User: The target is the anti-sigma factor antagonist from Streptomyces, possibly one domain of it.

Target sequence: MSENRTTSGPRPAPSEGGGTTVVALDGEIDMLSVDALAQRLDALTAGPRPDLVLDLRPATFIDCSGLGVLCRARNRTLARRGRLRLVAESTSFARLLRLSGLGGVFEVHRKLP

Starting nanobody, numbered sequentially along the chain: QVQLVESGGGLVQAGGSLRLSCAASGSILRNNLMGWYRQAPGKQRELVAAINRGGESDYADSVKGRFTISRDNAKNTVYLQMNSLKPGDTAVYYCNLYLIPNGTIDYYWGQGTQVTVSS

Here is the predicted structure of the unmutated complex.
């Protein structure tokens, strides 16, 4: 009984089956949208050992304000001994990471793990 | 605290050129990325060009070959030379500075400067 529809508010689970939270980021991730995204990611990284995958493949644009939000989420996740992974295929995103001095900072995959 | 002051915008006929400048005031000792973004009426802000302290740059596909970003690290100033301007380049152009301190990014925006390209 797996449902593929998006549901809000995953329950914190102490069980061994605690799942990875996957968040798809679509559209433009820029200064108009980053505050709401930051609040959402703060909530998803507030608990112990967050396990978060940010899927950037649906995003049509991300600027340095978006990178800032990703860095914040990474820092919060690492502080709580969690894991943050990005899914991205765009060469322009990879170039933006390199230009920003963030090459190798994120765990980046080309497909959902 | 860093402040960004843009200049060089204006009204220009299609095919013409403009050069935008953005000077960062204050002490900037950290590694950084400077760049230009633009926002046309009814559209979201988009990256135009960015350049790091080592001189590596990137451009939006729509401006490649027409725009050139450069910087003067001694003056903490970034420039955008815009040639062969088209009406579709009409937008408010914003200067941006990212300070990259080991995994966190502090960023600053200018007030924006209007570029209007008429036919």
């Amino acid at each position: 009984m797996s449902e593929n529809r998006t549901t809000s508010g995953p329950r914190p689970a102490p069980s061994e089956g605690g799942g990875t939270t996957v968040v798809a980021l679509d559209g433009e991730i820029d200064m108009l949208s980053v505050d709401a995204l930051a609040q959402r990611l703060d909530a998803l990284t507030a608990g112990p050992r967050p396990d978060l995958v940010l899927d950037l493949r649906p995003a049509t644009f991300i600027d340095c304000s978006g990178l800032g939000v990703l860095c914040r989420a990474r820092n919060r996740t690492l502080a709580r001994r969690g894991r943050l992974r990005l899914v991205a295929e765009s060469t322009s995103f990879a170039r933006l990471l390199r230009l920003s001095g963030l090459g190798g900072v994120f765990e980046v995959h080309r497909k959902l793990p | 605290q860093v402040q960004l002051v843009e200049s060089g915008g204006g009204l220009v006929q299609a095919g013409g050129s403009l050069r935008l400048s953005c000077a960062a005031s204050g002490s900037i000792l950290r590694n950084n990325l400077m760049g230009w973004y633009r926002q046309a009426p009814g559209k979201q802000r988009e990256l135009v060009a960015a350049i790091n302290r080592g001189g590596e740059s990137d451009y939006a596909d729509s401006v490649k070959g027409r725009f050139t970003i450069s910087r003067d690290n001694a003056k903490n100033t970034v420039y955008l030379q815009m040639n062969s301007l088209k009406p579709g380049d009409t937008a408010v152009y914003y200067c941006n500075l990212y300070l990259i301190p080991n995994g966190t990014i502090d960023y600053y925006w200018g007030q924006g400067t209007q570029v209007t390209v008429s036919s």

Reply: All structures here are computed, and each effect on binding comes from a calculation on the interface rather than an experiment.

User: What does L33F+D58E+I105P do to the nanobody?

Reply: It ranks worse than the start, which remains the baseline. The swaps put an aromatic ring in CDR1, a longer acid in CDR2 and a rigid proline in CDR3. Neither design has a reliable placement on the target, so contacts cannot explain the drop.

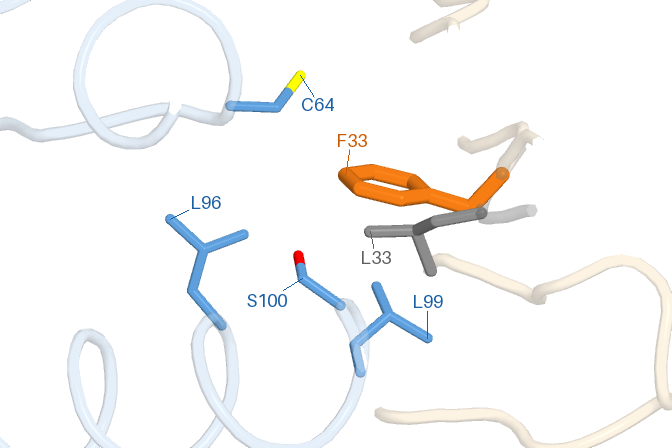
L33F near target C64, L96, L99 and S100, with the old side chain gray, the new one orange and target residues blue. Throughout, dashed lines are the polar contacts of just the one model drawn; some don't hold up in repeat predictions, and the text doesn't count them.

User: How about S57H in CDR2?

Reply: Predicted binding is essentially unchanged. With either the small hydroxyl or the imidazole ring, the nanobody's placement is uncertain, and the baseline stays.

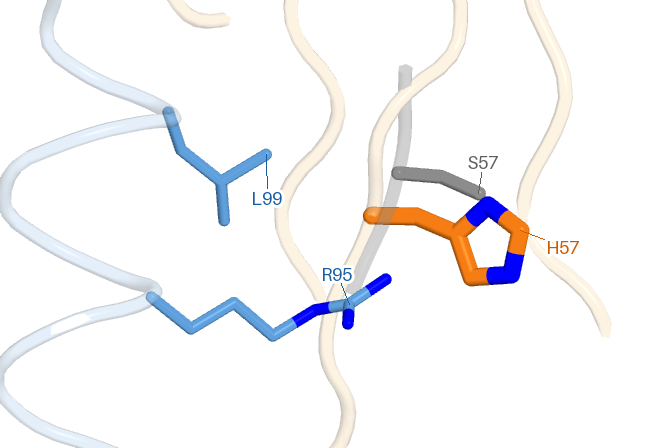
S57H with target R95 and L99.

User: And T104N in CDR3?

Reply: It ranks about the same and is not kept. Trading one small polar side chain for another still yields no dependable binding mode.

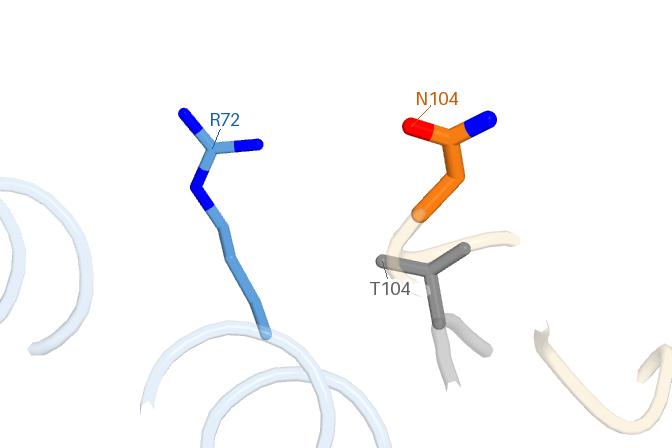
T104N near target R72, with the old binder laid onto the new pose.

User: What happens with D58L?

Reply: Predicted binding hardly moves, so the start is still the baseline. A hydrophobic side chain replaces a CDR2 charge, but without a settled complex this says little about the position.

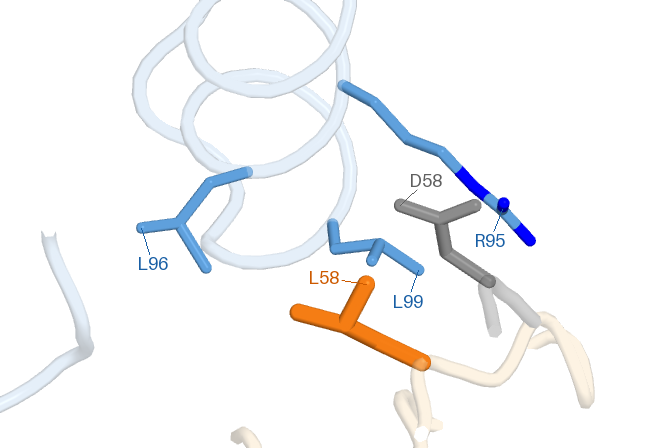
D58L with target R95, L96 and L99.

User: What about L33I+R53S+G103Y?

Reply: This ranks far better and becomes the baseline. A credible binding mode appears, in which the binder's I33 rests against target L99 and S100. Its Y103 lies against target R74, L102 and V105 and hydrogen-bonds through its backbone to target N75. Binder S53 makes no consistent contact. Tyrosine offers a broad surface that glycine lacks and may help anchor CDR3, but no single swap can be credited.

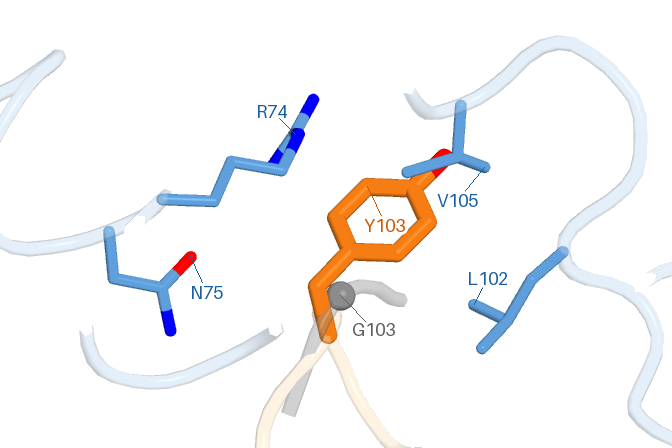
G103Y with target R74, N75, L102 and V105.

User: How does L29A+E56D+S57T compare with that?

Reply: Predicted binding is reduced, and the swaps are dropped. Binder position 29 has no lasting contact either way. In CDR2, E56 leans on target L99, whereas the shorter D56 only grazes it. T57 also just brushes that leucine and lacks the backbone hydrogen bond from S57 to target R95. Elsewhere, the binder's Y98 loses its hydrogen bond to target S100, and its Y103 comes off target R74.

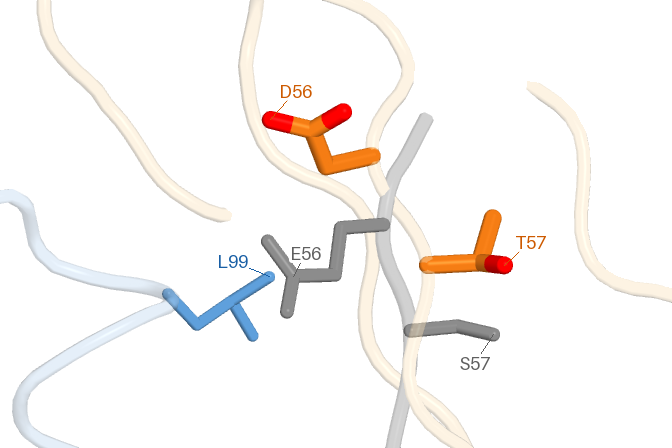
S57T and E56D with target L99.

User: What does S57T+Y103L+D106S give?

Reply: It is predicted to destabilize the complex, so the baseline holds. The binder's L103 keeps the backbone bond to target N75 and the contact with V105, but misses target R74 and L102, perhaps because leucine is shorter than tyrosine. Binder T57 again lacks the bond to target R95, and position 106 makes no regular contact before or after. Framework Q44 and L47 also lose target L32 and F61, respectively.

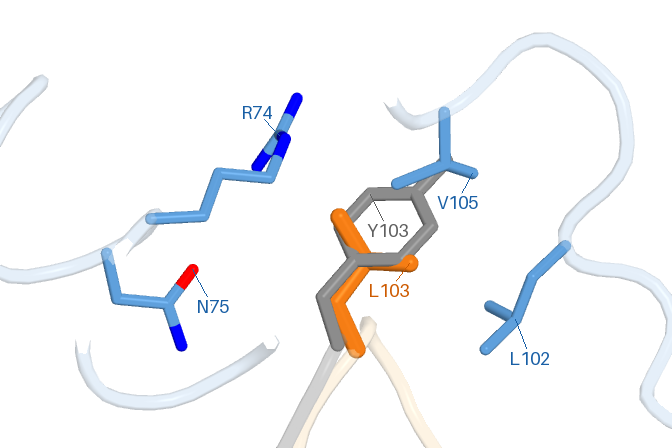
Y103L with target R74, N75, L102 and V105.

User: And S57T alone?

Reply: It ranks worse and is set aside. The binder's backbone bond to target R95 gives way to a glancing contact with target L99, and binder Y103 leaves target R74. Threonine's branched side chain may shift the local backbone. This swap could account for some of the loss in both combinations containing it.

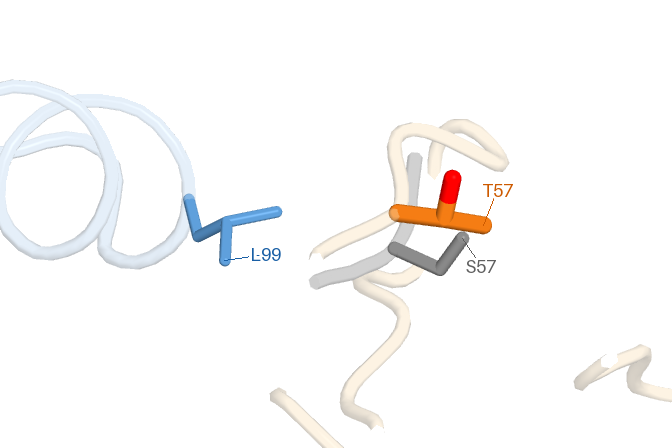
S57T with target L99.

User: What about N52Y+E56S+D58W in CDR2?

Reply: Predicted binding is much weaker, and the baseline stays. In the baseline, binder N52 and E56 both sit against target L99, with N52 hydrogen-bonding to its backbone. Binder D58 rests on target R95 and forms a salt bridge with it. The variant has no reliable placement, plausibly because bulky rings and a serine cannot reproduce these polar pairings.

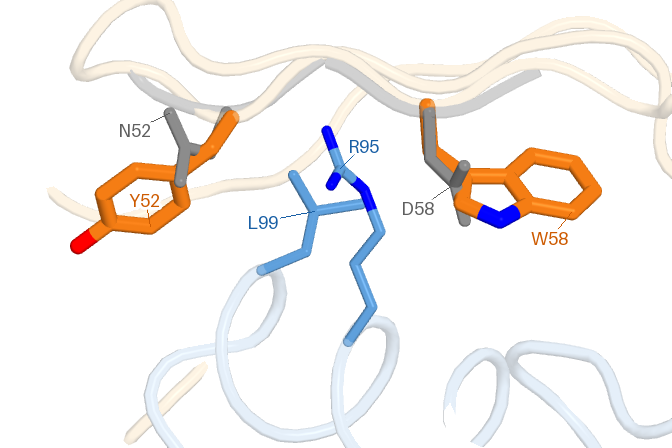
N52Y and D58W near target R95 and L99, with the variant laid onto the earlier design's pose.

User: And N52M+E56M+D58S at the same positions?

Reply: This also ranks far worse, with no convincing complex, and is discarded. Methionine is flexible but cannot replace the amide of binder N52, and serine has no charge to pair with target R95. Lost polar chemistry may therefore matter beyond bulk, though the three effects cannot be separated.

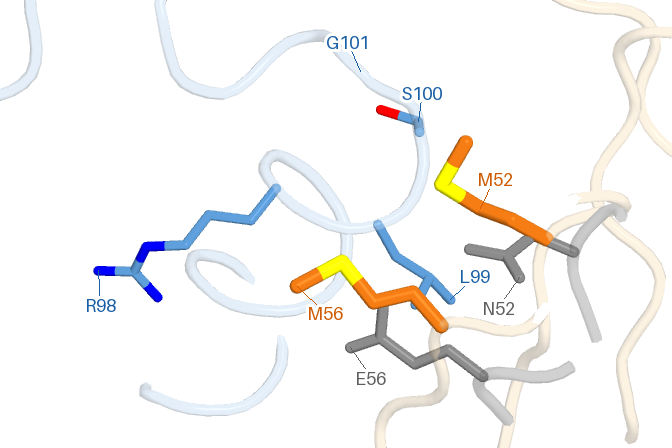
N52M and E56M with target R98, L99, S100 and G101.

User: What does L99D in the binder's CDR3 do?

Reply: Predicted binding is improved, making this the new baseline. Neither the leucine nor the aspartate holds a contact with the target, while binder Y103 loses target R74 and binder I105 loses target C71. The contacts do not explain the gain, though an indirect effect on loop shape is possible.

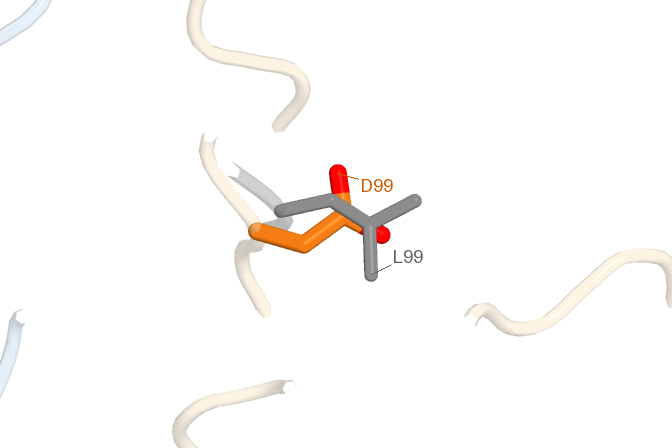
Binder L99D, with no target residue close enough to be drawn.

User: How does N52L+D58Y+Y98W fare?

Reply: It ranks far worse and is not kept. In this baseline, binder N52 only skims target L99, but D58 retains its salt bridge to target R95. Binder Y98, in CDR3, lies against target C64 and hydrogen-bonds to S100. The swaps remove an amide, a charge and a hydroxyl, and the placement becomes uncertain. Any of them could contribute.

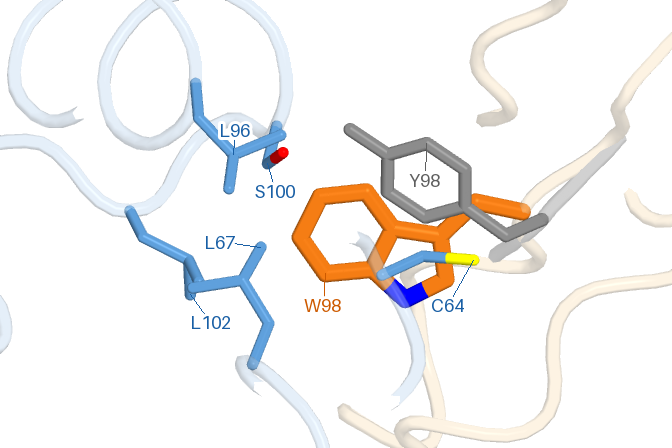
Y98W near target C64, L67, L96, S100 and L102, with the variant laid onto the earlier design's pose.

User: What about I33Y+N102D+Y103F?

Reply: Predicted binding is greatly reduced, so the baseline stands. Binder Y33 keeps the contacts with target L99 and S100 and adds a hydrogen bond to the S100 backbone. Binder F103 keeps the tyrosine's contacts and adds target C71 and R74. Binder D102, like the asparagine, scarcely reaches target N75. These contacts offer no explanation for the drop.

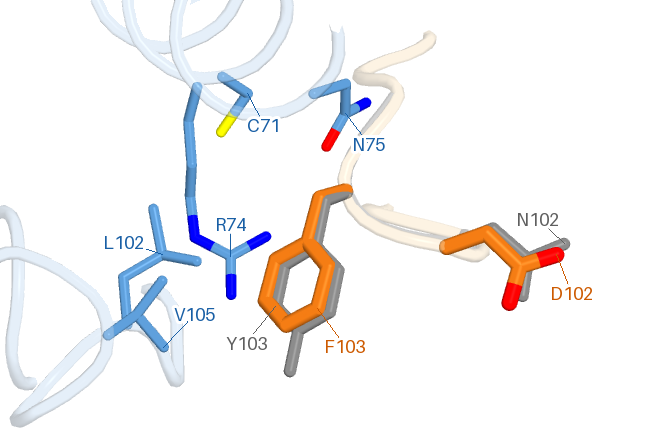
Y103F and N102D with target C71, R74, N75, L102 and V105.

User: What does N102T do by itself?

Reply: It is predicted to destabilize the complex severely, and the asparagine stays. Although binder N102 only brushes target N75, the threonine variant has no trustworthy placement. Asparagine may support a CDR3 turn that other residues suit less well, which could also bear on the previous trial's N102D.

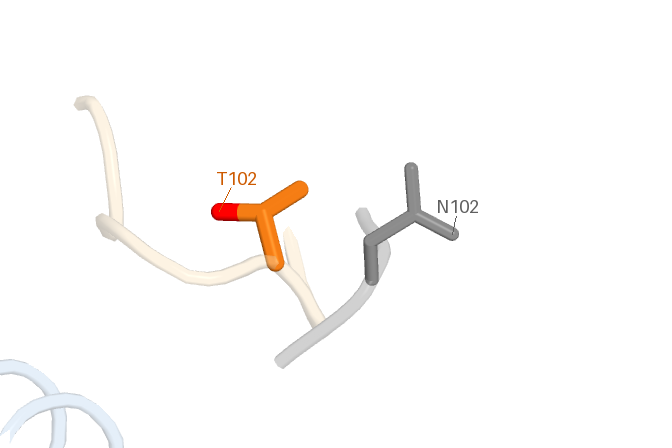
N102T, with no target residue close enough to be drawn.

User: What does L29A+E56D+S57T do on the current baseline?

Reply: This time it ranks about the same, and it is not adopted. Binder E56 now rests on target R98 and L99 and forms a salt bridge with R98, whereas D56 merely grazes L99. Binder position 29 still has no stable contact. Binder S57 already lacks its bond to target R95, so threonine may have less to disrupt.

Elsewhere, binder N31 gains a hydrogen bond to the target's S100 backbone and I105 regains target C71. This may offset the losses, which include binder Y98's bond to target S100 and binder Y107's contact with target C64.

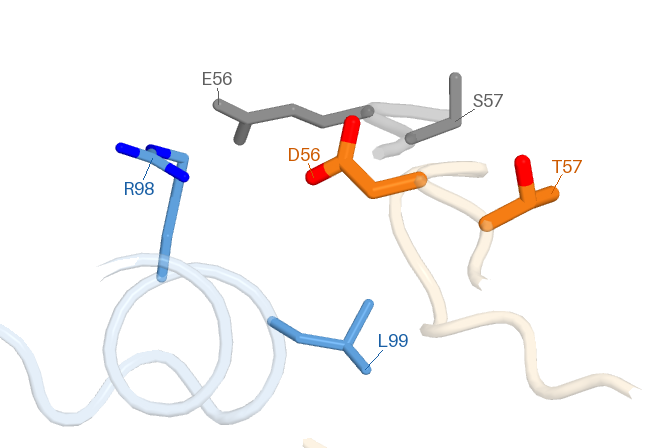
E56D and S57T with target R98 and L99.

User: And E56D+T104Q+Y107A?

Reply: Predicted binding is far weaker, leaving the baseline in place. Binder D56 again gives up the salt bridge to target R98. In CDR3, Q104 lightly touches target C71 and N75, where threonine skims only N75. Binder Y107 covers target C64 and S65, while the small alanine keeps only C64. Binder I105 regains target C71, and binder Y98 loses its bond to target S100. No one swap can be blamed from this trial.

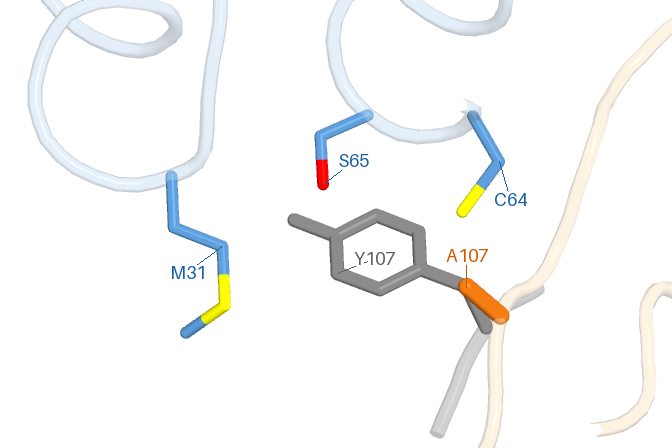
Y107A with target M31, C64 and S65.

User: What about L29A+E56D+Y107A?

Reply: It ranks better and becomes the baseline. Binder position 29 remains without a steady partner, A107 now has none either, and D56 only brushes target R98 and L99. Binder Y98 loses its bond to target S100, but binder N31 bonds to that residue's backbone and binder I105 meets target C71. Those gains also appear with L29A+E56D+S57T, so they do not fully explain the improvement.

The previous trial shares E56D+Y107A, so its large drop probably reflects having T104Q, lacking L29A, or both.

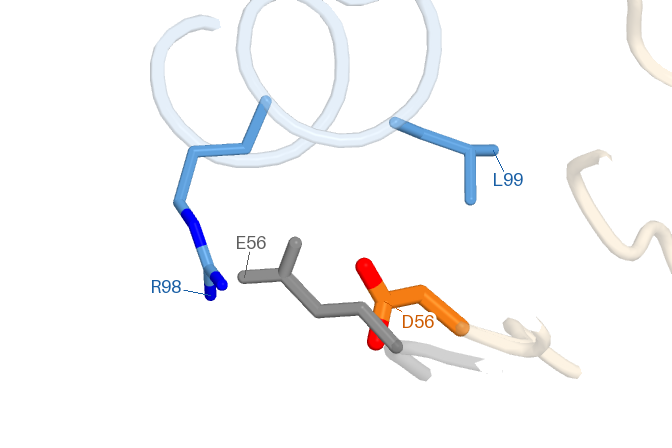
E56D with target R98 and L99.

User: Which design is best overall?

Reply: This one, which carries L29A+L33I+R53S+E56D+L99D+G103Y+Y107A. It ranks far better than the start, with moderate confidence in its predicted interface.

Final sequence: QVQLVESGGGLVQAGGSLRLSCAASGSIARNNIMGWYRQAPGKQRELVAAINSGGDSDYADSVKGRFTISRDNAKNTVYLQMNSLKPGDTAVYYCNLYDIPNYTIDAYWGQGTQVTVSS

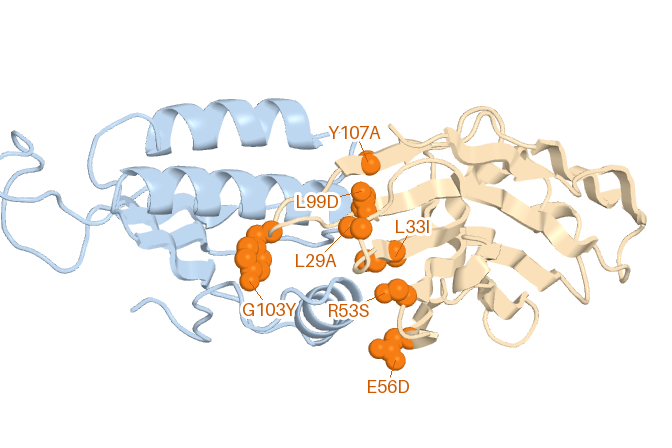
The whole final complex, with the target pale blue, the binder pale orange and side chains that differ from the start as orange spheres.

User: What does this target want from a binder?

Reply: The predictions favor hydrophobic packing edged by hydrogen bonds to backbone atoms. Around target L99, S100 and L102, the binder's aliphatic I33 and I100 supply packing, while the amides of N31 and N52 bond to the target backbone. Along the target's helical stretch from C64 to N75, binder Y98 covers C64 and I105 meets L67, G68 and C71. Binder Y103 bonds to target N75 through its backbone and rests on target V105. In the framework, Q44 contacts target L32, and R45 and W109 contact target M31.

The predictions also favor aspartate at binder position 99 and asparagine at 102, despite little direct contact. They disfavor N102T, S57T where serine's backbone bonds to target R95, and replacing N52 and D58 together. The binder's salt bridge to target R98 and its large ring at 107 appear dispensable in the right combination, and extra contacts alone do not ensure stronger predicted binding.